Q: The target is a VOC family protein from Actinomycetes.

Target sequence: MKIPKARHEATVAFYRDTLGFDVEEEDVFYAPTVSRTHSVRFGPNTLWLDCVDNYSQPDLWLQLHTDDLDAAVAKLAASGVHLCDEVEPLESLDSRTHWIRNPAGVVHLLAKPG

Starting minibinder: LPVPIRAAKAYLLDTEKLSEDGDNIDFEVTVYDLAKPGAPPSIYRLRYNKKTNTIEFLAGGPMDIRMARHALRRVQ

Modelled complex:
């Protein structure tokens, strides 16, 4: 994940503090466009949070699970992360999912398991 | 206790328009599961009907409709 410098610290804090995921700052090797990087444990995956001056985003599908959607929404809102369900109107299907954006503007699907 | 929010899925999507006419958009979605590096991707072929606002699964089996509609936005 390539993140503009202005959004990098907030995006790191989103995963580390808001979501409570394992986040570590790593050494930057042979990446002249990257000033800082962090590794995030995203289930069995590693997400890299690269601080860059010049960025593009690949088409990522990132999905988060919670057992209590209303409580998760309130927790996210308290950290300044608001719903963005207008991105895709899923309300004709099941209201058990929400779209959120991380501080870098990358969308995540928030859902109950199953 | 804080409400746990867990990581669940991480995919990389590659969406290609195959054809478009007045009624339909045919498109292909290649889905890489980031938890399984080196595994072959899942490849789905889909048809969007502009008149009914519906998606038909042509090949690769059924796809999560939320993911299919997300991918459709890349080629509309």
């Amino acid at each position: 994940m390539k993140i503009p410098k202005a959004r990098h610290e907030a995006t790191v804090a989103f995963y580390r503090d808001t979501l409570g995921f394992d986040v570590e700052e790593e050494d930057v090797f042979y990446a002249p466009t990257v000033s800082r990087t962090h590794s995030v444990r995203f289930g069995p995956n590693t997400l890299w949070l690269d601080c860059v001056d010049n960025y593009s985003q690949p088409d990522l599908w990132l999905q988060l699970h919670t057992d209590d959607l209303d409580a998760a929404v309130a927790k996210l809102a308290a950290s300044g992360v608001h719903l963005c369900d207008e991105v895709e109107p899923l309300e004709s299907l099941d209201s058990r999912t929400h779209w959120i954006r991380n501080p870098a503007g990358v969308v995540h699907l928030l859902a109950k398991p199953g | 206790l804080p409400v746990p929010i867990r990581a669940a899925k991480a995919y990389l999507l590659d969406t290609e328009k195959l054809s478009e006419d007045g009624d339909n958009i045919d498109f292909e979605v290649t889905v890489y599961d980031l938890a399984k590096p080196g595994a072959p991707p899942s490849i789905y072929r889909l048809r969007y009907n502009k008149k009914t606002n519906t998606i038909e699964f042509l090949a690769g089996g059924p796809m999560d409709i939320r993911m299919a509609r997300h991918a459709l936005r890349r080629v509309q």

A: All structures and binding outcomes here are computed, not measured.

Q: What do the binder replacements R6G and L12M do? In the first strand, R6 makes a backbone hydrogen bond with target H65 and a salt bridge with D67, while L12 rests against target P58.

A: Predicted binding is stronger, and this mutant becomes the parent. G6 keeps the backbone bond without the salt bridge, and M12 only grazes target D59 and L60. Binder Y11 gains a hydrogen bond to target Q63. The salt bridge appears dispensable, though neither replacement can be credited alone.

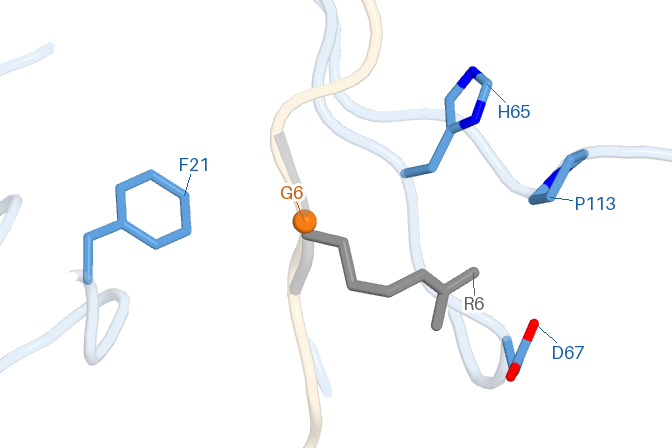
R6G near target F21, H65 and D67, with the old side chain gray, the new one orange and target residues blue. Here and below, any dashes link polar atoms that lie close in one sampled model; the discussion ignores those that don't recur across predictions.

Q: What about K9V with L46V? K9 pairs its backbone with target Q63 and lies against it; L46, in the third strand, has no lasting target contact.

A: The predicted effect is negative, so the parent stays. V9 keeps lysine's contacts, and V46 stays off the interface. Binder Y11 loses its bond to target Q63, but the contacts offer no clear explanation.

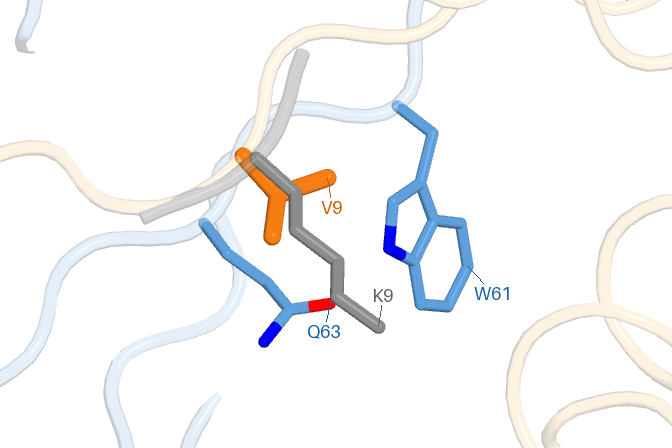
K9V beside target W61 and Q63.

Q: And K9Y with A10M? K9 pairs with target Q63, and its neighbor A10 only brushes target W61 and L62.

A: This mutant is predicted to bind worse and is dropped. Y9 adds contact with target H65, and M10 reaches target F42, N45, L47 and L62. Binder L34 and P37 lose their contacts with target N45 and P44, so the added bulk may displace their loop.

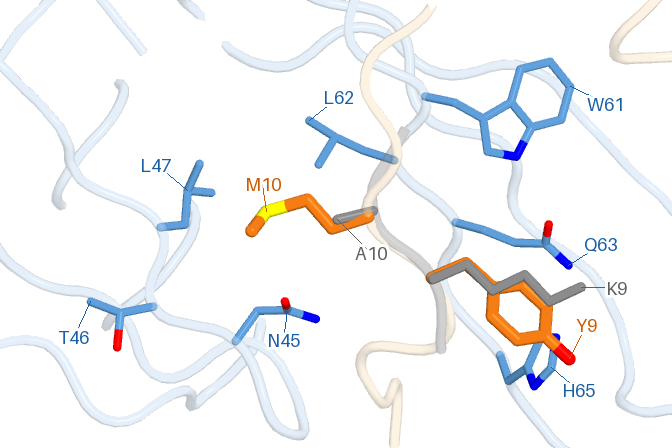
K9Y and A10M among target N45, L47, L62, Q63 and H65.

Q: How do G6Y and R73S fare? G6 bonds to the backbone of target H65. R73, on the helix, forms a salt bridge with target E88 and a hydrogen bond to the V87 backbone.

A: They are predicted to diminish binding, and neither is kept. Y6 makes only the same backbone bond, while S73 hardly reaches target E88. Losing the charge pair is a plausible cost.

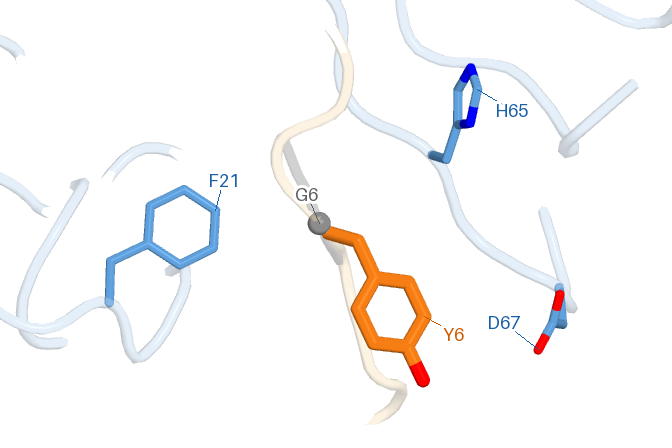
G6Y near target F21, H65 and D67.

Q: What happens with Y11M and L13G? Y11 pairs with target W61, leans on it and hydrogen-bonds to Q63. L13 pairs with the backbone of target D59.

A: Predicted binding is far weaker, and the parent stands. The binder cannot be placed reliably, so new contacts are unknown. Removing an aromatic ring and adding flexible glycine may loosen the strand pairing.

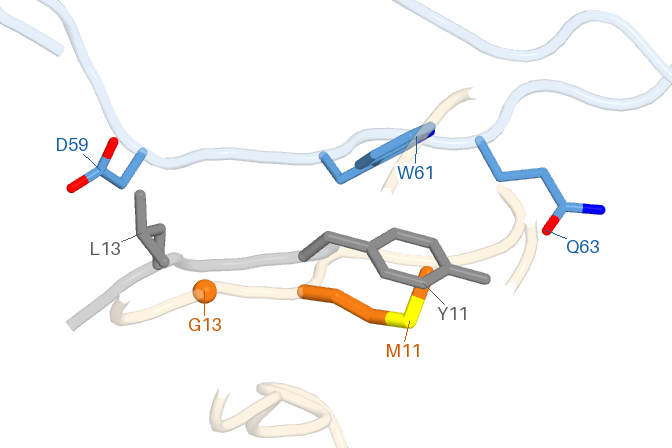
Y11M and L13G with target D59, W61 and Q63.

Q: What about P4K with K9V? P4, in the N-terminal loop, makes a backbone hydrogen bond to target T66, and K9 pairs with target Q63.

A: The predicted effect is strongly positive, making this the new parent. Both positions keep their contacts, while binder V3 gains contact with target K75, and binder A10 with target F42 and N45. Valine suits strands, and removing proline may free the loop. Since K9V also appeared in a setback, its partner replacement seems to matter.

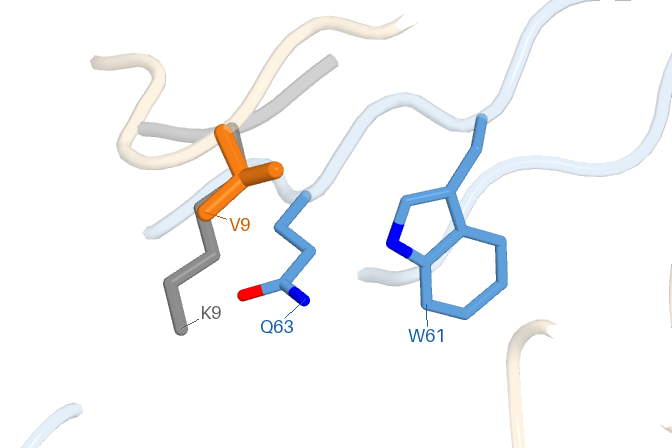
K9V next to target W61 and Q63.

Q: How about I5M and H70W? Loop residue I5 nestles against target L19, L64 and A72. On the helix, H70 hydrogen-bonds to target D59 and the L60 backbone, and touches W61 and V107.

A: This is expected to be a much weaker binder and is set aside. M5 meets target L19, A72, L76 and L110. W70 touches target W61, V87 and V107 but loses histidine's hydrogen bonds, which greasy contact probably cannot replace.

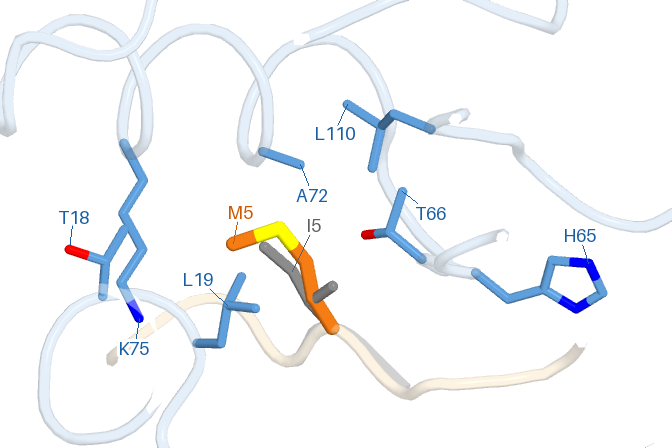
I5M among target L19, A72, K75 and L110.

Q: And L34I with N53D? Loop residue L34 sits against target N45 and L47, while N53, in the fourth strand, just skims target L90.

A: Predicted binding is much weaker, so the parent is unchanged. I34 touches target F42 instead, D53 has no stable contact, and binder A35 leaves target P44. Branching next to the backbone may reposition this loop, although the new charge could also contribute.

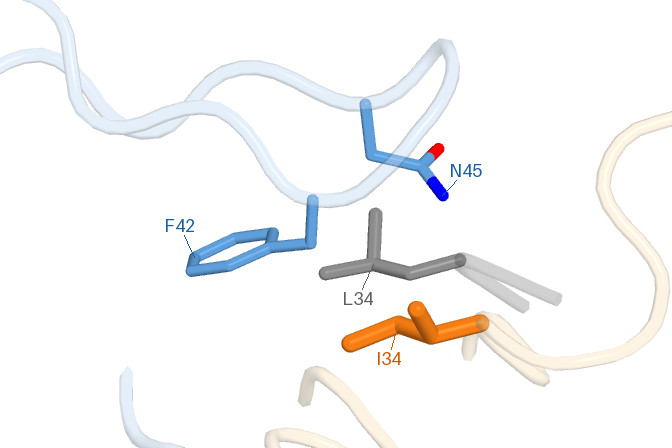
L34I near target F42 and N45, with the old binder laid onto the new pose.

Q: What do I5A and A35R do? I5 contacts target L19, L64 and A72. Loop residue A35 touches target P44, and its backbone bonds to N45.

A: The pair is predicted to diminish binding sharply and is discarded. No trustworthy placement emerges. Alanine may leave the hydrophobic patch unfilled, or arginine may crowd the loop.

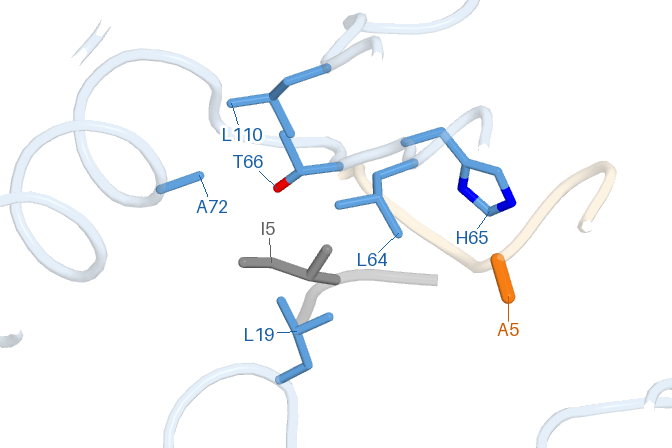
I5A near target L19, L64, A72 and L110, with the mutant laid onto the earlier design's pose.

Q: What about K4D and Y11F? K4 bonds through its backbone to target T66. Y11 pairs with target W61 and lies against it, with no bond to Q63 in this parent.

A: They are predicted to boost binding, and both are carried forward. Each keeps its contacts, so tyrosine's hydroxyl seems unnecessary. The N-terminal loop resettles: binder P2 meets target G20 and K75, and binder V3 pairs with the backbone of target T18. That may underlie the gain.

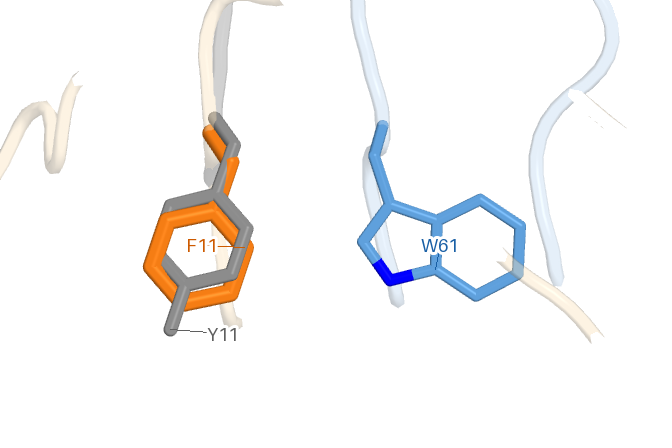
Y11F beside target W61.

Q: How do H70R and R73W fare? H70 hydrogen-bonds to target D59 and L60 and touches W61 and V107; R73 forms a salt bridge with target E88.

A: This mutant is predicted to bind far worse, and the parent remains. R70 forms a salt bridge with target D59 and keeps L60 and W61, but loses V107. W73 rests on target V87 without the E88 bridge. The new charge pair apparently cannot offset those losses.

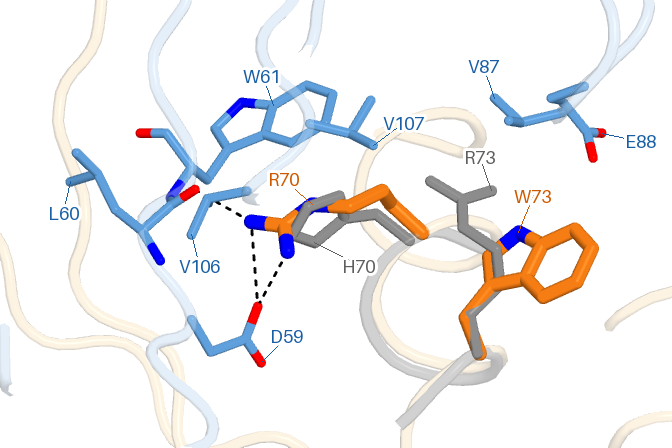
H70R and R73W among target D59, L60, W61, V87, E88 and V107.

Q: And F11Y with D64A? F11 pairs with and leans on target W61, while loop residue D64 only grazes target Q63.

A: The predicted effect is negative, so neither stays. Y11 makes the same contacts and A64 has no lasting ones, while binder P2 and V3 lose their recently gained bonds. This fits a preference for phenylalanine, but D64A could be responsible.

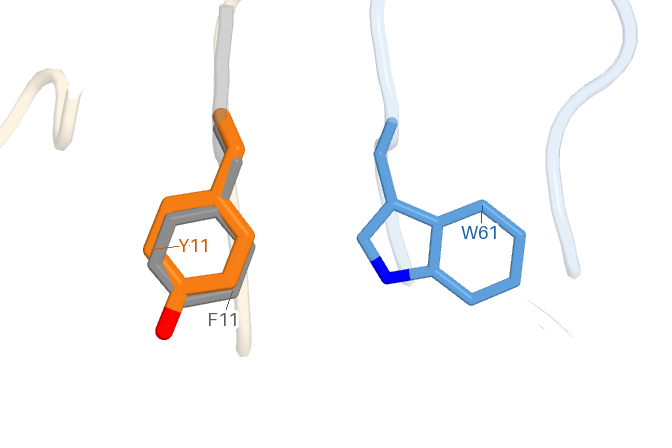
F11Y beside target W61.

Q: What happens with R69E and R74K on the helix? R69 forms a salt bridge with target E88. R74 lies against target D59 and hydrogen-bonds to the Q57 backbone.

A: Predicted binding is far weaker, and both are rejected. E69 loses contact, probably repelled by target E88. K74 stays against target D59 and bonds to the P58 backbone instead, which looks the milder change.

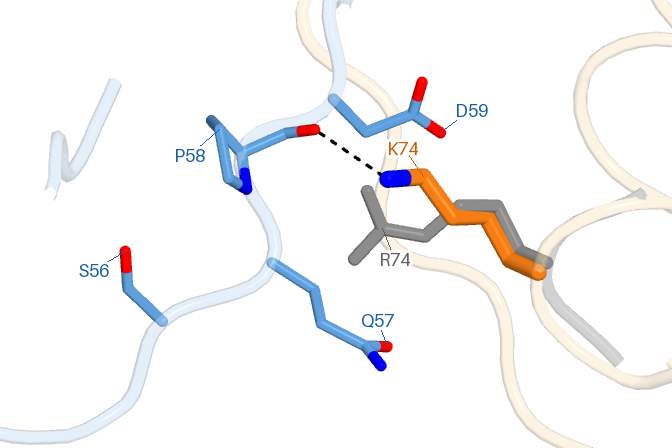
R74K near target Q57, P58 and D59.

Q: What about V9E with F11Y? V9 pairs with and touches target Q63, as F11 does with target W61.

A: The predicted effect is strongly negative, leaving the parent in place. E9 adds a hydrogen bond to target Q63 and Y11 keeps its contacts, but the binder shifts position. Glutamate favors strands less than valine does, which may unsettle the pairing.

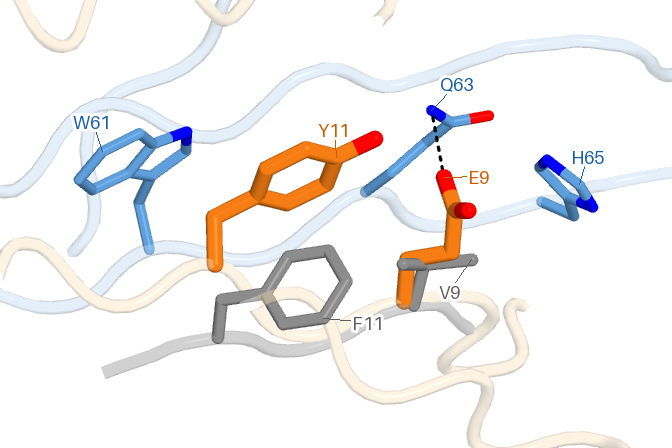
V9E and F11Y with target W61, Q63 and H65.

Q: How about M12R and R69Y? M12 now touches target M1, and R69 has its salt bridge with target E88.

A: This is expected to be a far weaker binder and is not kept. R12 only brushes target D59 and L60, while Y69 trades the salt bridge for contact with target L90. Both the charge pair and the nonpolar contact at position 12 may be missed.

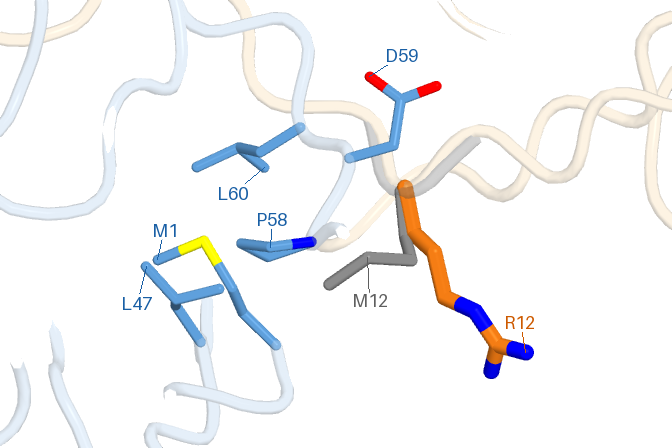
M12R near target M1, P58, D59 and L60.

Q: What do A10L and H70A do? A10 touches target F42 and N45. H70 hydrogen-bonds to target D59 and L60 and contacts W61 and V107.

A: The mutant is predicted to bind much worse, so the parent holds. L10 extends to target L47, L60 and L62, but A70 retains only target W61. The lost hydrogen bonds may outweigh the added contact, or leucine may be too bulky.

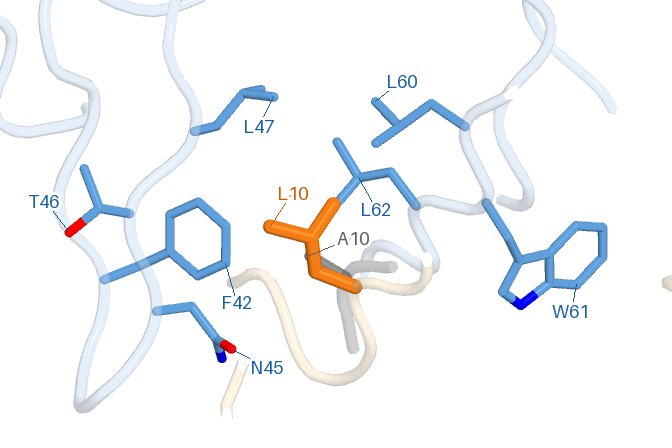
A10L among target F42, N45, L47, L60 and L62.

Q: And A7H with A8M? A7 pairs with the backbone of target H65, and A8 touches target F42.

A: Predicted binding is much weaker, and both are dropped. H7 gives up that pairing to touch target F42 and hydrogen-bond to N45. M8 pairs with target Q63 and rests on H65. The larger side chains seem to rearrange how the strands align.

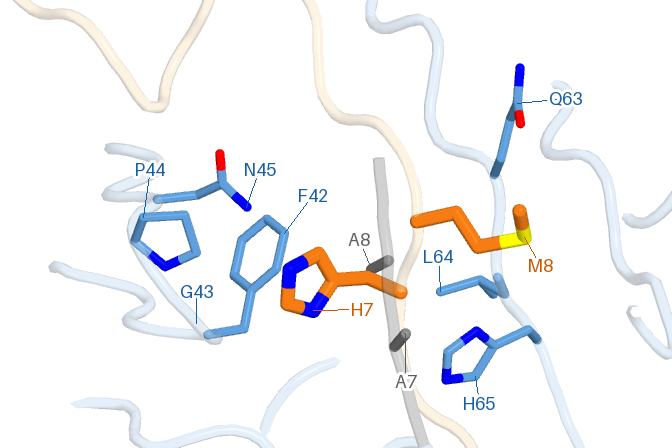
A7H and A8M near target F42, N45, Q63 and H65.

Q: Which design is best overall?

A: The parent carrying P4D, R6G, K9V, Y11F and L12M. It is predicted to bind far better than the start, with a confidently modelled interface.

Final sequence: LPVDIGAAVAFMLDTEKLSEDGDNIDFEVTVYDLAKPGAPPSIYRLRYNKKTNTIEFLAGGPMDIRMARHALRRVQ

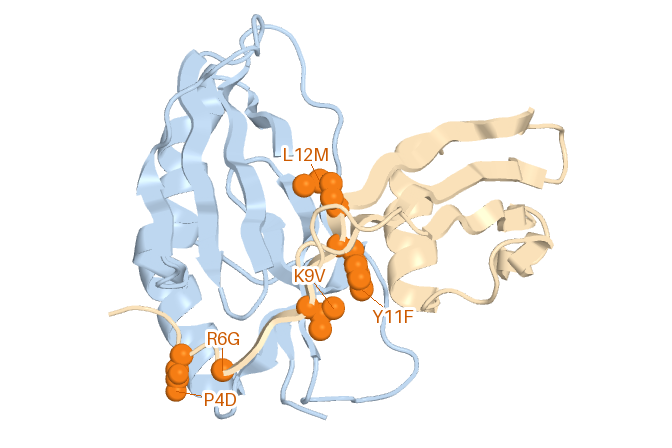
The whole final complex, with the target pale blue, the binder pale orange and side chains that differ from the start as orange spheres.

Q: What does this target want from a binder?

A: The predictions favor a strand, binder positions 6 to 13, pairing with the backbone of target H65, Q63, W61 and D59. They lean toward small residues at 6, 7, 8 and 10, valine at 9, phenylalanine at 11 against target W61, and nonpolar side chains at 12 and 13.

In the binder's loops, they favor I5 against target F21 and L64, a residue such as aspartate in place of proline at 4, and L34 with A35 beside target N45. On the helix, they favor H70 for bonding to target D59 and L60, R69 and R73 facing target E88, and R74 near target D59.

Replacements came in pairs, so these preferences are inferences. The predictions argue against crowding the strand's small positions, putting glycine at 13 or an acid at 9 or 69, and trading the helix's hydrogen bonds and salt bridges for hydrophobic bulk.